The starting design is a 72-residue minibinder that lies against a UPAR/Ly6 domain-containing protein from Ascaridoidea, pairing two of its strands with strands of the target.

Target sequence: MRFLHSVCCALLINFFFASSMYSCYDGFVGRIRHSSNAEFHYFNETRMCAAKSCIHVTLYNAVDRQGTYRQGISMRCAYTGGDRNLCGTSNCTELQHYNGMRGKFSFCCCEGNGCNIASESSLLTLYAGDDPHKEDKVKGTATRSFAYLSLFIVVFCLL

Starting design: DDDDYFAVKYEPFKDEDGNDKLRLIQISYSENVPDEEIIVFLVDGKEVTITMKEFRKLLKESGGNTVDIDLN

In silico complex, binder last:
């Protein structure tokens, strides 16, 4: 019986402690065009990382020094003191420069497993700004979102 | 003093024998992270939790950047 009590107490302690290293997405979901005459190349590259905070950067119209245009969502763990400073001031910060690029960016922080995921609706909205004909064709990638949202709500209730 | 940090890039995989493992791609954390902190890894939609104490132990035992995980 003492072993079962210890297991139960450990689970309850985890429930009541707010501090955790969350799993975040790490990668880029979006599209890249290398020159004004090139076609868009679509990317969906995601990996995982664990950290105290997750970062979700929306690239509305990002251009690097080589003229490569990017539109999408960059996801990563909060890693540097600069990241923590931006996260500490507000949940989301508008930027005009990010990672050597110029444009319009929304730098957002969140705490929670997978909270920085690129949502289908956010991607559809971004693409509609440059290519409205493609907005209706991105259906299959978000079909399972409702199941995860239901599980996520249950986890919040238990926390 | 108040600056503790933790960031670990990882990739789940199965070894040749079918055992579940994590490949740690980039490991960065301060000695100030408390041993009781909970780390959550996501493997195929499942949460695998360990304490920072267990994580430090696994790193010491591994001698590398591959860590055994227990999905059960």
């Amino acid at each position: 019986m003492r072993f079962l009590h210890s297991v139960c107490c450990a689970l309850l302690i985890n429930f009541f402690f707010a501090s955790s290293m969350y799993s975040c997405y790490d990668g880029f979901v979006g599209r890249i065009r290398h020159s004004s005459n090139a076609e868009f190349h679509y990317f969906n590259e995601t990996r995982m990382c664990a950290a105290k905070s997750c970062i979700h950067v929306t690239l509305y119209n990002a251009v690097d020094r080589q003229g490569t245009y990017r539109q999408g969502i960059s996801m990563r763990c909060a890693y540097t003191g600069g990241d923590r400073n931006l996260c500490g001031t507000s949940n989301c910060t508008e930027l005009q420069h990010y990672n050597g690029m110029r444009g319009k960016f929304s730098f957002c922080c969140c705490e929670g497993n997978g909270c920085n995921i690129a949502s289908e609706s956010s991607l559809l909205t971004l693409y509609a700004g440059d290519d409205p004909h493609k907005e209706d064709k991105v259906k299959g990638t978000a079909t399972r979102s409702f199941a995860y949202l239901s599980l996520f709500i249950v986890v919040f209730c238990l926390l | 003093d108040d600056d503790d940090y933790f960031a670990v890039k990882y990739e789940p995989f199965k070894d040749e024998d079918g055992n579940d493992k994590l490949r740690l791609i980039q490991i960065s954390y301060s000695e100030n992270v408390p041993d009781e902190e909970i780390i959550v890894f996501l493997v195929d939609g499942k949460e695998v939790t360990i304490t920072m104490k267990e994580f430090r132990k696994l790193l010491k035992e591994s001698g590398g950047n591959t860590v055994d995980i227990d999905l059960n």

On the binder's first strand, Val8 and Tyr10 make backbone hydrogen bonds with the target's Ala50 and Met48. On its third, Ile38, Val40 and Leu42 run along the target's Met21 and Ser23. Binder side chains gather around the target's Met21 and Tyr79, while binder Asp4 and Lys9 form salt bridges with target Lys52 and Asp26. All structures here are models, and the effects on binding are predicted by evaluating those modelled interfaces, not measured.

## Variant 1: position 2

The first replacement is aspartate 2 to phenylalanine, at a binder loop residue that only grazes the target's Arg84. The variant is predicted to bind worse. It has no reliable pose, so the contacts offer no explanation.

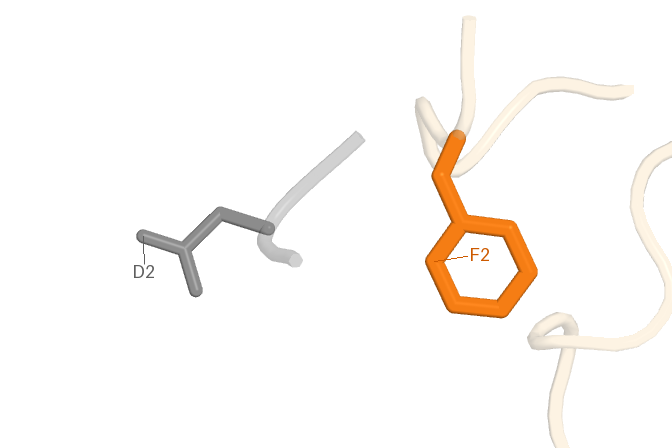
Aspartate 2 to phenylalanine, laid onto the earlier pose, with the old side chain gray and the new one orange; target residues, blue in close-ups, are too distant to appear. Here and below, any dashes link polar atoms that lie close in one sampled model; only those that persist from model to model count as bonds in the text.

## Variant 2: positions 7, 37 and 38

Alanine 7 to serine, glutamate 37 to leucine and isoleucine 38 to methionine come together. Ala7 rests on the target's Tyr79, Glu37 hydrogen-bonds to target Ser19, and both Glu37 and Ile38 meet target Met21. The result is a poorer predicted binder. Its placement is uncertain, and no single replacement can be blamed.

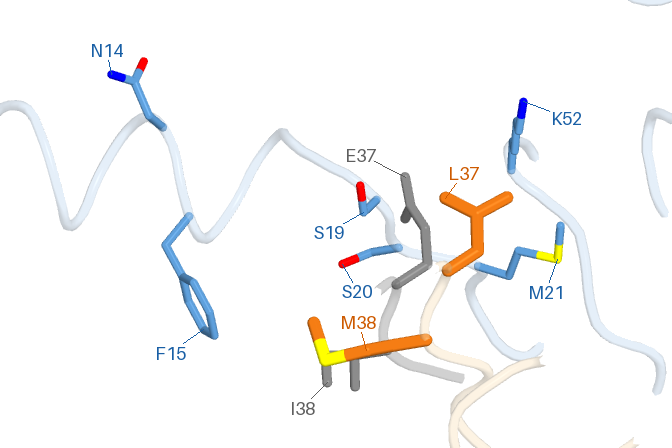
Glutamate 37 to leucine and isoleucine 38 to methionine, near target Ser19, Met21 and Lys52.

## Variant 3: position 9

Lysine 9 to arginine alters the first-strand residue that pairs with the target's Asp26 and touches its Cys49. This variant is predicted to bind worse. No dependable pose emerges, and since the positive charge is retained, the cause is unclear.

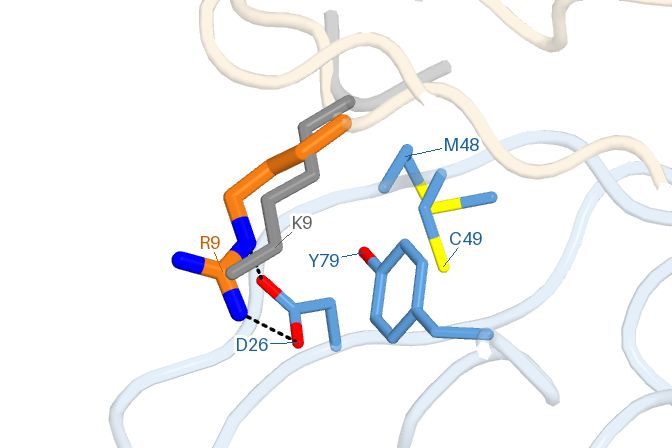
Lysine 9 to arginine, with target Asp26, Met48, Cys49 and Tyr79.

## Variant 4: positions 6, 7 and 38

Phenylalanine 6 to valine and alanine 7 to valine accompany isoleucine 38 to threonine. Phe6 covers the target's Met21 and Ala50, Ala7 meets target Tyr79, and Ile38 pairs with the Met21 backbone. Predicted binding is far worse, with no settled pose. Losing the ring may uncover a hydrophobic patch, though the other replacements could contribute.

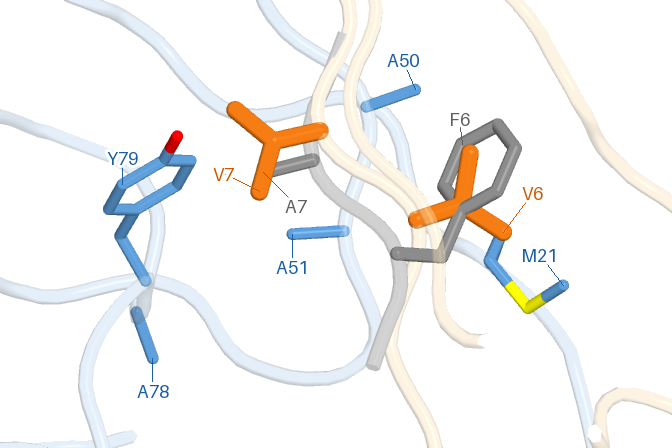
Phenylalanine 6 and alanine 7 to valine, laid onto the earlier pose beside target Met21, Ala50 and Tyr79.

## Variant 5: positions 5, 28 and 40

This variant combines tyrosine 5 to leucine, serine 28 to methionine and valine 40 to isoleucine. Tyr5 brushes the target's Arg84, Ser28 hydrogen-bonds to its Tyr79, and Val40 binds its backbone at Met21 and Ser23 while touching Asn113.

It is a better predicted binder, and all three replacements are kept. Leu5 and Met28 both lie against target Tyr79, Ile40 adds contact with target Tyr22, and the binder's Glu37 gains a salt bridge with target Lys52. Nonpolar cover for Tyr79 may outweigh the lost hydrogen bond, but the contributions cannot be separated.

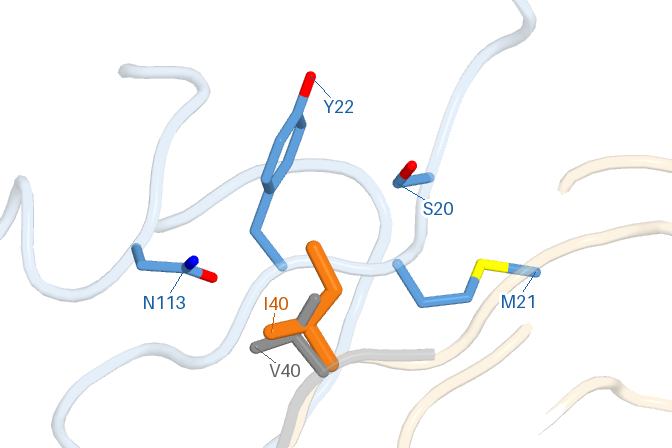
Valine 40 to isoleucine, among target Ser20, Met21, Tyr22 and Asn113.

## Variant 6: positions 4, 9 and 40

Aspartate 4 to proline, lysine 9 to glutamate and isoleucine 40 to leucine are tested together. Asp4 now bridges to the target's Lys52 and Arg84, Lys9 to its Asp26, and Ile40 pairs with its strand at Met21. The variant is predicted to bind far worse and lacks a credible pose. Removing one charge and reversing another plausibly breaks those salt bridges.

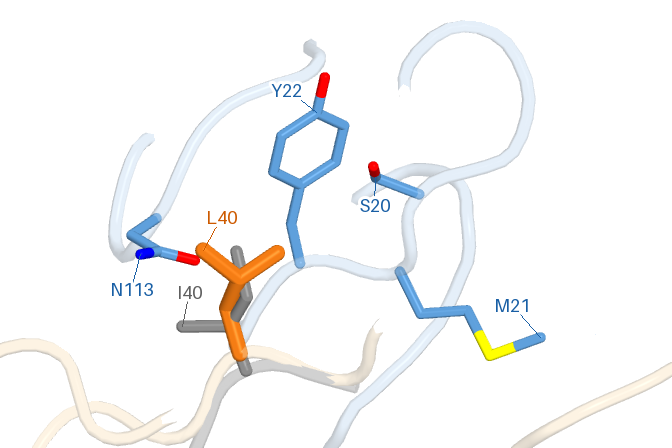
Isoleucine 40 to leucine, near target Met21, Tyr22 and Asn113.

## Variant 7: position 9

Lysine 9 to arginine is tried again, now alongside Leu5, Met28 and Ile40, with the lysine still meeting the target's Asp26 and Cys49. Here it is predicted to bind better and joins the best design so far. Arg9 keeps the salt bridge but leaves Cys49. The contacts do not explain the reversal from variant 3; the benefit apparently depends on the surrounding design.

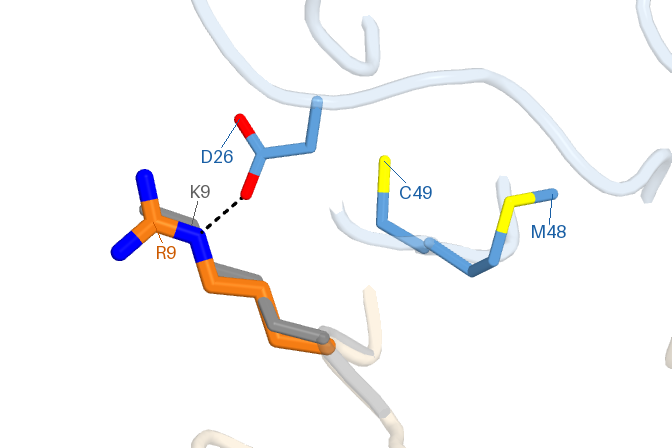
Lysine 9 to arginine, beside target Asp26, Met48 and Cys49.

## Variant 8: positions 10, 36 and 37

Tyrosine 10 to asparagine comes with glutamate 36 to lysine and glutamate 37 to histidine. Tyr10 hydrogen-bonds to the target's Ser23 and lies over its Met48 and Cys49. Glu36 has no lasting partner, while Glu37 reaches target Ser19, Met21 and Lys52. This is a much poorer predicted binder, with an unresolved pose. Asparagine may be too small to replace the ring, although the loop's charge also changes.

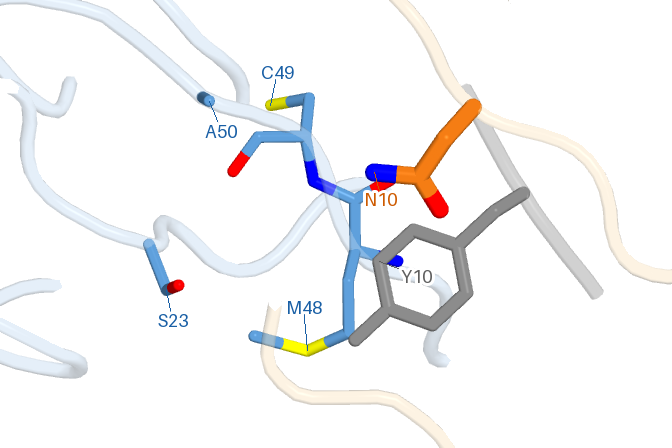
Tyrosine 10 to asparagine, with target Ser23, Met48 and Cys49.

## Variant 9: positions 8 and 38

Valine 8 to histidine and isoleucine 38 to valine affect residues whose backbones pair with the target's Ala50 and Met21, respectively. The variant is predicted to bind far worse. Without a trustworthy pose, one can only suggest that histidine, bulkier and less inclined to form strands, disturbs the pairing.

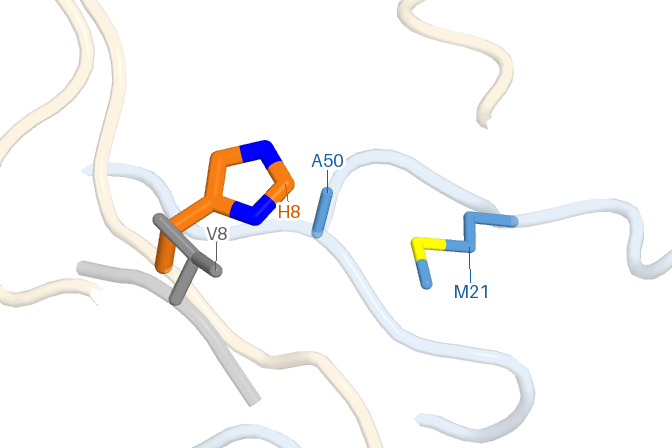
Valine 8 to histidine, near target Met21 and Ala50.

## Variant 10: positions 26 and 37

Glutamine 26 to valine changes a second-strand residue by now without a steady target contact. Glutamate 37 to threonine changes the partner of the target's Ser19, Met21 and Lys52.

The pair is predicted to bind better and is carried forward. Thr37 nestles against target Ser19, Ser20 and Met21, while Val26 makes no lasting contact. Binder Leu5, Ile27 and Val33 gain contacts with target Thr80, Tyr79 and Met21, respectively, although Phe6 and Ile40 lose some of theirs. Closer packing may compensate for the lost salt bridge.

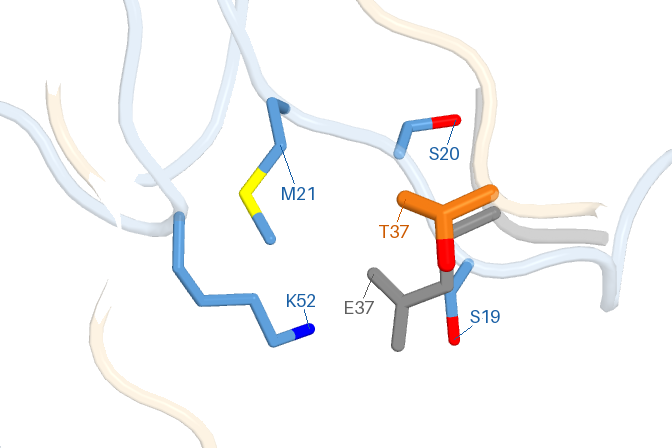
Glutamate 37 to threonine, with target Ser19, Ser20, Met21 and Lys52.

## Variant 11: positions 3 and 10

Aspartate 3 to glutamate is paired with tyrosine 10 to histidine. Asp3 skims the target's Arg84, and Tyr10 engages its Ser23, Met48 and Cys49. Predicted binding is much worse. Glu3 has no steady partner, yet His10 keeps all of tyrosine's, so the contacts leave the size of the loss unexplained. The smaller, more polar ring may pack less well.

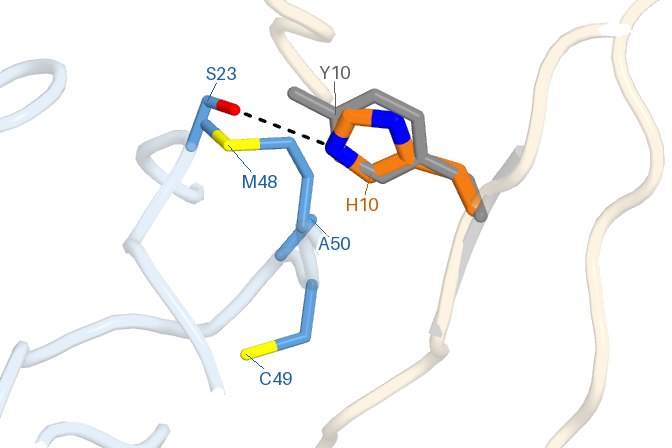
Tyrosine 10 to histidine, against target Ser23, Met48 and Cys49.

## Variant 12: position 6

Phenylalanine 6 to valine is tested alone, at a loop position resting on the target's Met21. It gives a far poorer predicted binder with no reliable pose. Valine is probably too short to cover the methionine, which also fits variant 4.

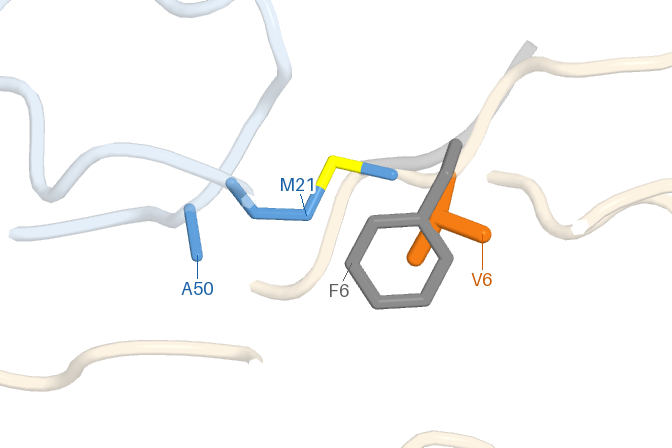
Phenylalanine 6 to valine, beside target Met21 and Ala50.

## Variant 13: positions 2, 10 and 38

The replacements are aspartate 2 to asparagine, tyrosine 10 to methionine and isoleucine 38 to leucine. Asp2 lies at the fringe of the target's Arg84, Tyr10 spans its Ser23, Met48 and Cys49, and Ile38 pairs with its Ser19 and Met21. The variant is predicted to bind far worse, and its pose is uncertain. Methionine lacks tyrosine's ring and hydroxyl, a possible but unisolated cause.

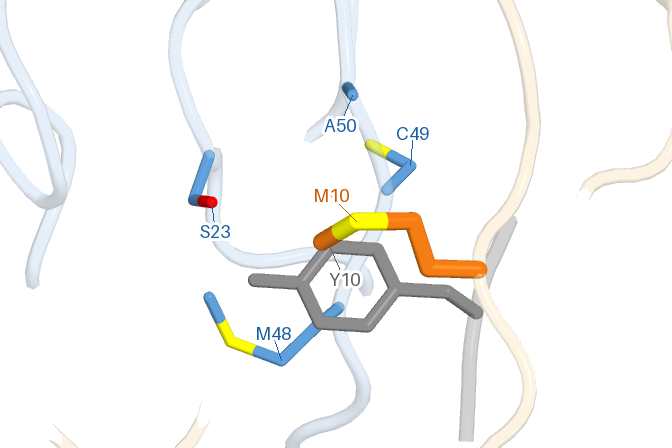
Tyrosine 10 to methionine, near target Ser23, Met48 and Cys49.

## Variant 14: positions 3, 5 and 38

Aspartate 3 to alanine and leucine 5 to phenylalanine accompany isoleucine 38 to leucine. Asp3 grazes the target's Arg84, Leu5 sits against its Tyr79, Thr80 and Arg84, and Ile38 bonds to its backbone. This is a much poorer predicted binder. Leu38 preserves the pairing, but Ala3 has no steady contact, Phe5 misses Tyr79, and binder Tyr10 loses its hydrogen bond to target Ser23. The rigid ring may fit less snugly than leucine.

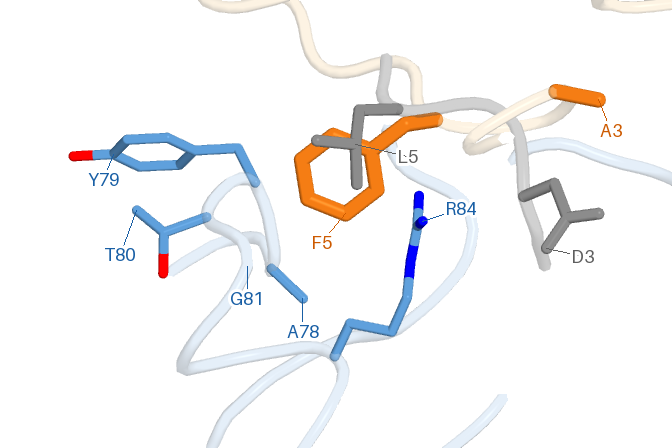
Leucine 5 to phenylalanine and aspartate 3 to alanine, by target Tyr79, Thr80 and Arg84.

## Variant 15: positions 8, 33 and 42

Valine 8 to phenylalanine, valine 33 to methionine and leucine 42 to phenylalanine enlarge three side chains. Val8 pairs with the target's Ala50, Val33 touches its Met21, and Leu42 its Ser23 and Asn113. Binding is predicted to be far worse. No convincing pose is found, perhaps because the added bulk crowds the paired strands.

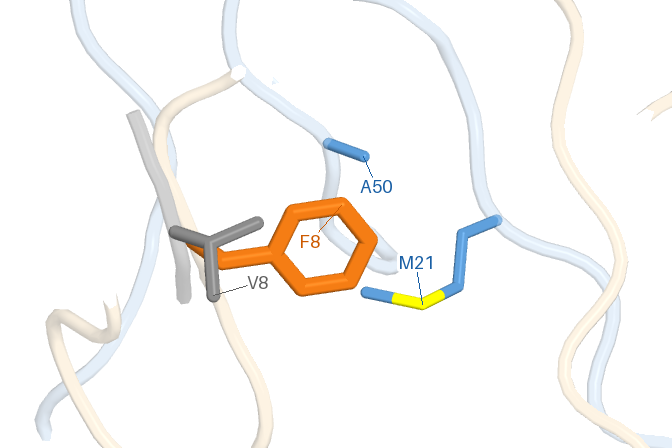
Valine 8 to phenylalanine, near target Met21 and Ala50.

## Variant 16: positions 2, 38 and 56

Aspartate 2 to phenylalanine and isoleucine 38 to valine return, with arginine 56 to lysine. Asp2 scarcely reaches the target's Arg84, Ile38 pairs with its Ser19 and Met21, and the helical Arg56 has no steady contact.

The variant is a better predicted binder and becomes the best design so far. Phe2 lies on the target helix at Gly81, Arg84 and Asn85, Val38 keeps the pairing, and Lys56 remains unengaged. Binder Met52 also reaches target Met21. The new helix contact may help, but given variant 1, any benefit from Phe2 seems to require other replacements.

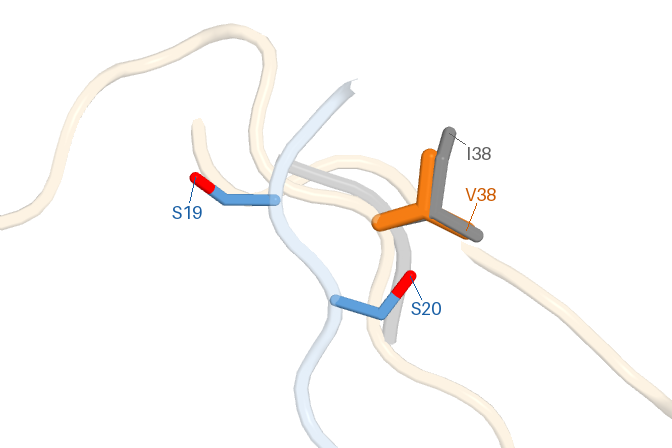
Isoleucine 38 to valine, beside target Ser19 and Ser20.

## Variant 17: positions 5, 37 and 40

Leucine 5 to proline, threonine 37 to isoleucine and isoleucine 40 to methionine are combined. Leu5 contacts the target's Tyr79, Thr80 and Arg84, Thr37 its Ser20 and Met21, and Ile40 its Met21 and Asn113. The variant is predicted to bind much worse, with no dependable pose. Proline may distort the loop, or methionine may support the strand less well.

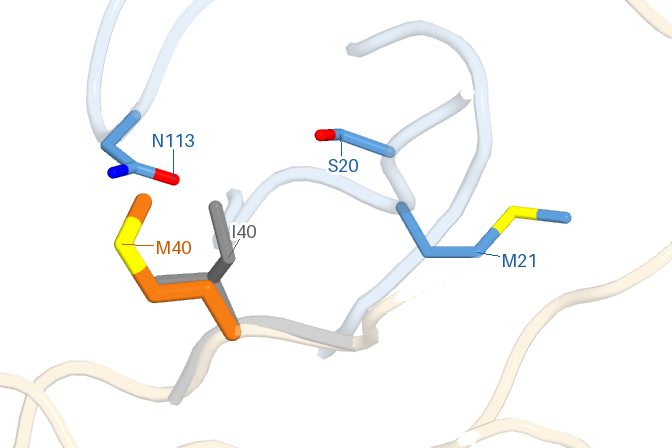
Isoleucine 40 to methionine, laid onto the earlier pose near target Ser20, Met21 and Asn113.

## Variant 18: position 37

Threonine 37 to asparagine changes the loop residue against the target's Ser20 and Met21. Predicted binding is essentially unchanged, and threonine stays. Asn37 touches target Ser19 and Met21, while binder Val33 slips off Met21. Either small polar side chain seems acceptable here.

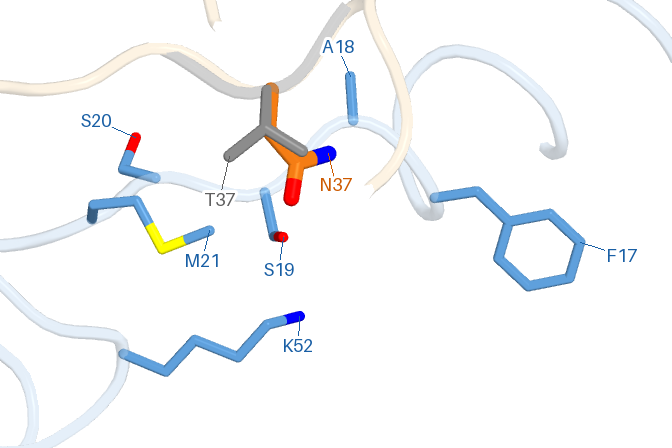
Threonine 37 to asparagine, with target Ser19, Ser20 and Met21.

## Variant 19: positions 2, 4 and 5

Phenylalanine 2 to aspartate, aspartate 4 to lysine and leucine 5 to glutamate all alter the binder's N-terminal loop. Each old residue meets the target's Arg84, with Phe2 also covering its Gly81 and Asn85, and Leu5 its Tyr79 and Thr80. The result is a poorer predicted binder. Asp2 has no steady contact, Lys4 merely brushes target Met21, and Glu5 takes over the salt bridge to Arg84. That bridge apparently cannot repay the lost nonpolar packing.

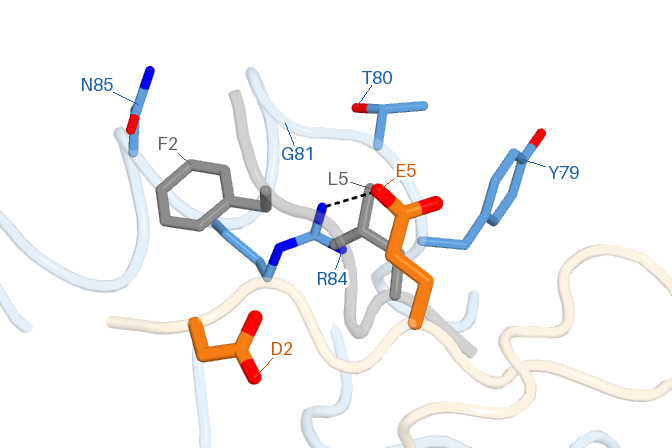
Leucine 5 to glutamate and phenylalanine 2 to aspartate, by target Tyr79, Gly81, Arg84 and Asn85.

## The final design and its target

The best design overall is variant 16, which accumulates the replacements of variants 5, 7, 10 and 16. It is predicted to bind far better than the start, with a confidently modelled interface.

Final design: DFDDLFAVRYEPFKDEDGNDKLRLIVIMYSENVPDETVIIFLVDGKEVTITMKEFKKLLKESGGNTVDIDLN

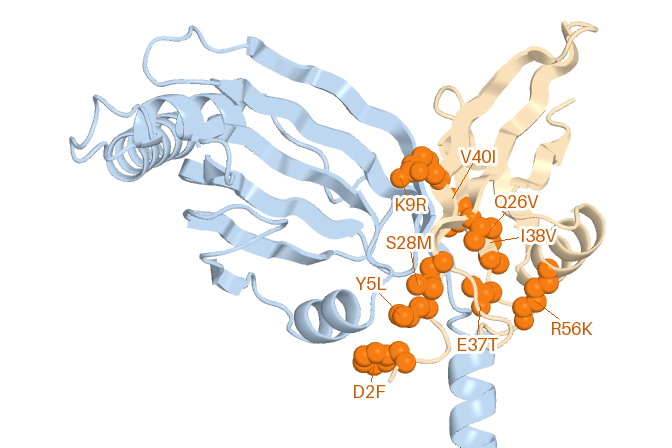
The final complex, with the target pale blue, the binder pale orange and side chains that differ from the start as orange spheres.

The predictions favor a binder that pairs with two target strands, through Val8 and Tyr10 on one side and Val38 and Ile40 on the other. Valine or isoleucine suits positions 8, 38 and 40, and tyrosine suits position 10, although the alternatives were tested only in combination. The target's Met21 calls for hydrophobic cover, most clearly from binder Phe6, and its Tyr79 for aliphatic neighbors such as Leu5, Ile27 and Met28.

At the edges, the predictions favor a small polar residue at binder position 37, an acid at position 4 facing target Arg84, and a positive charge at position 9 facing target Asp26, despite the nearby target Arg47. Arg9 and Phe2 are favored only in the later designs. Changes to avoid are shrinking Phe6 and, less certainly, replacing Tyr10, enlarging Val8 or trading the N-terminal loop's nonpolar contacts for charges.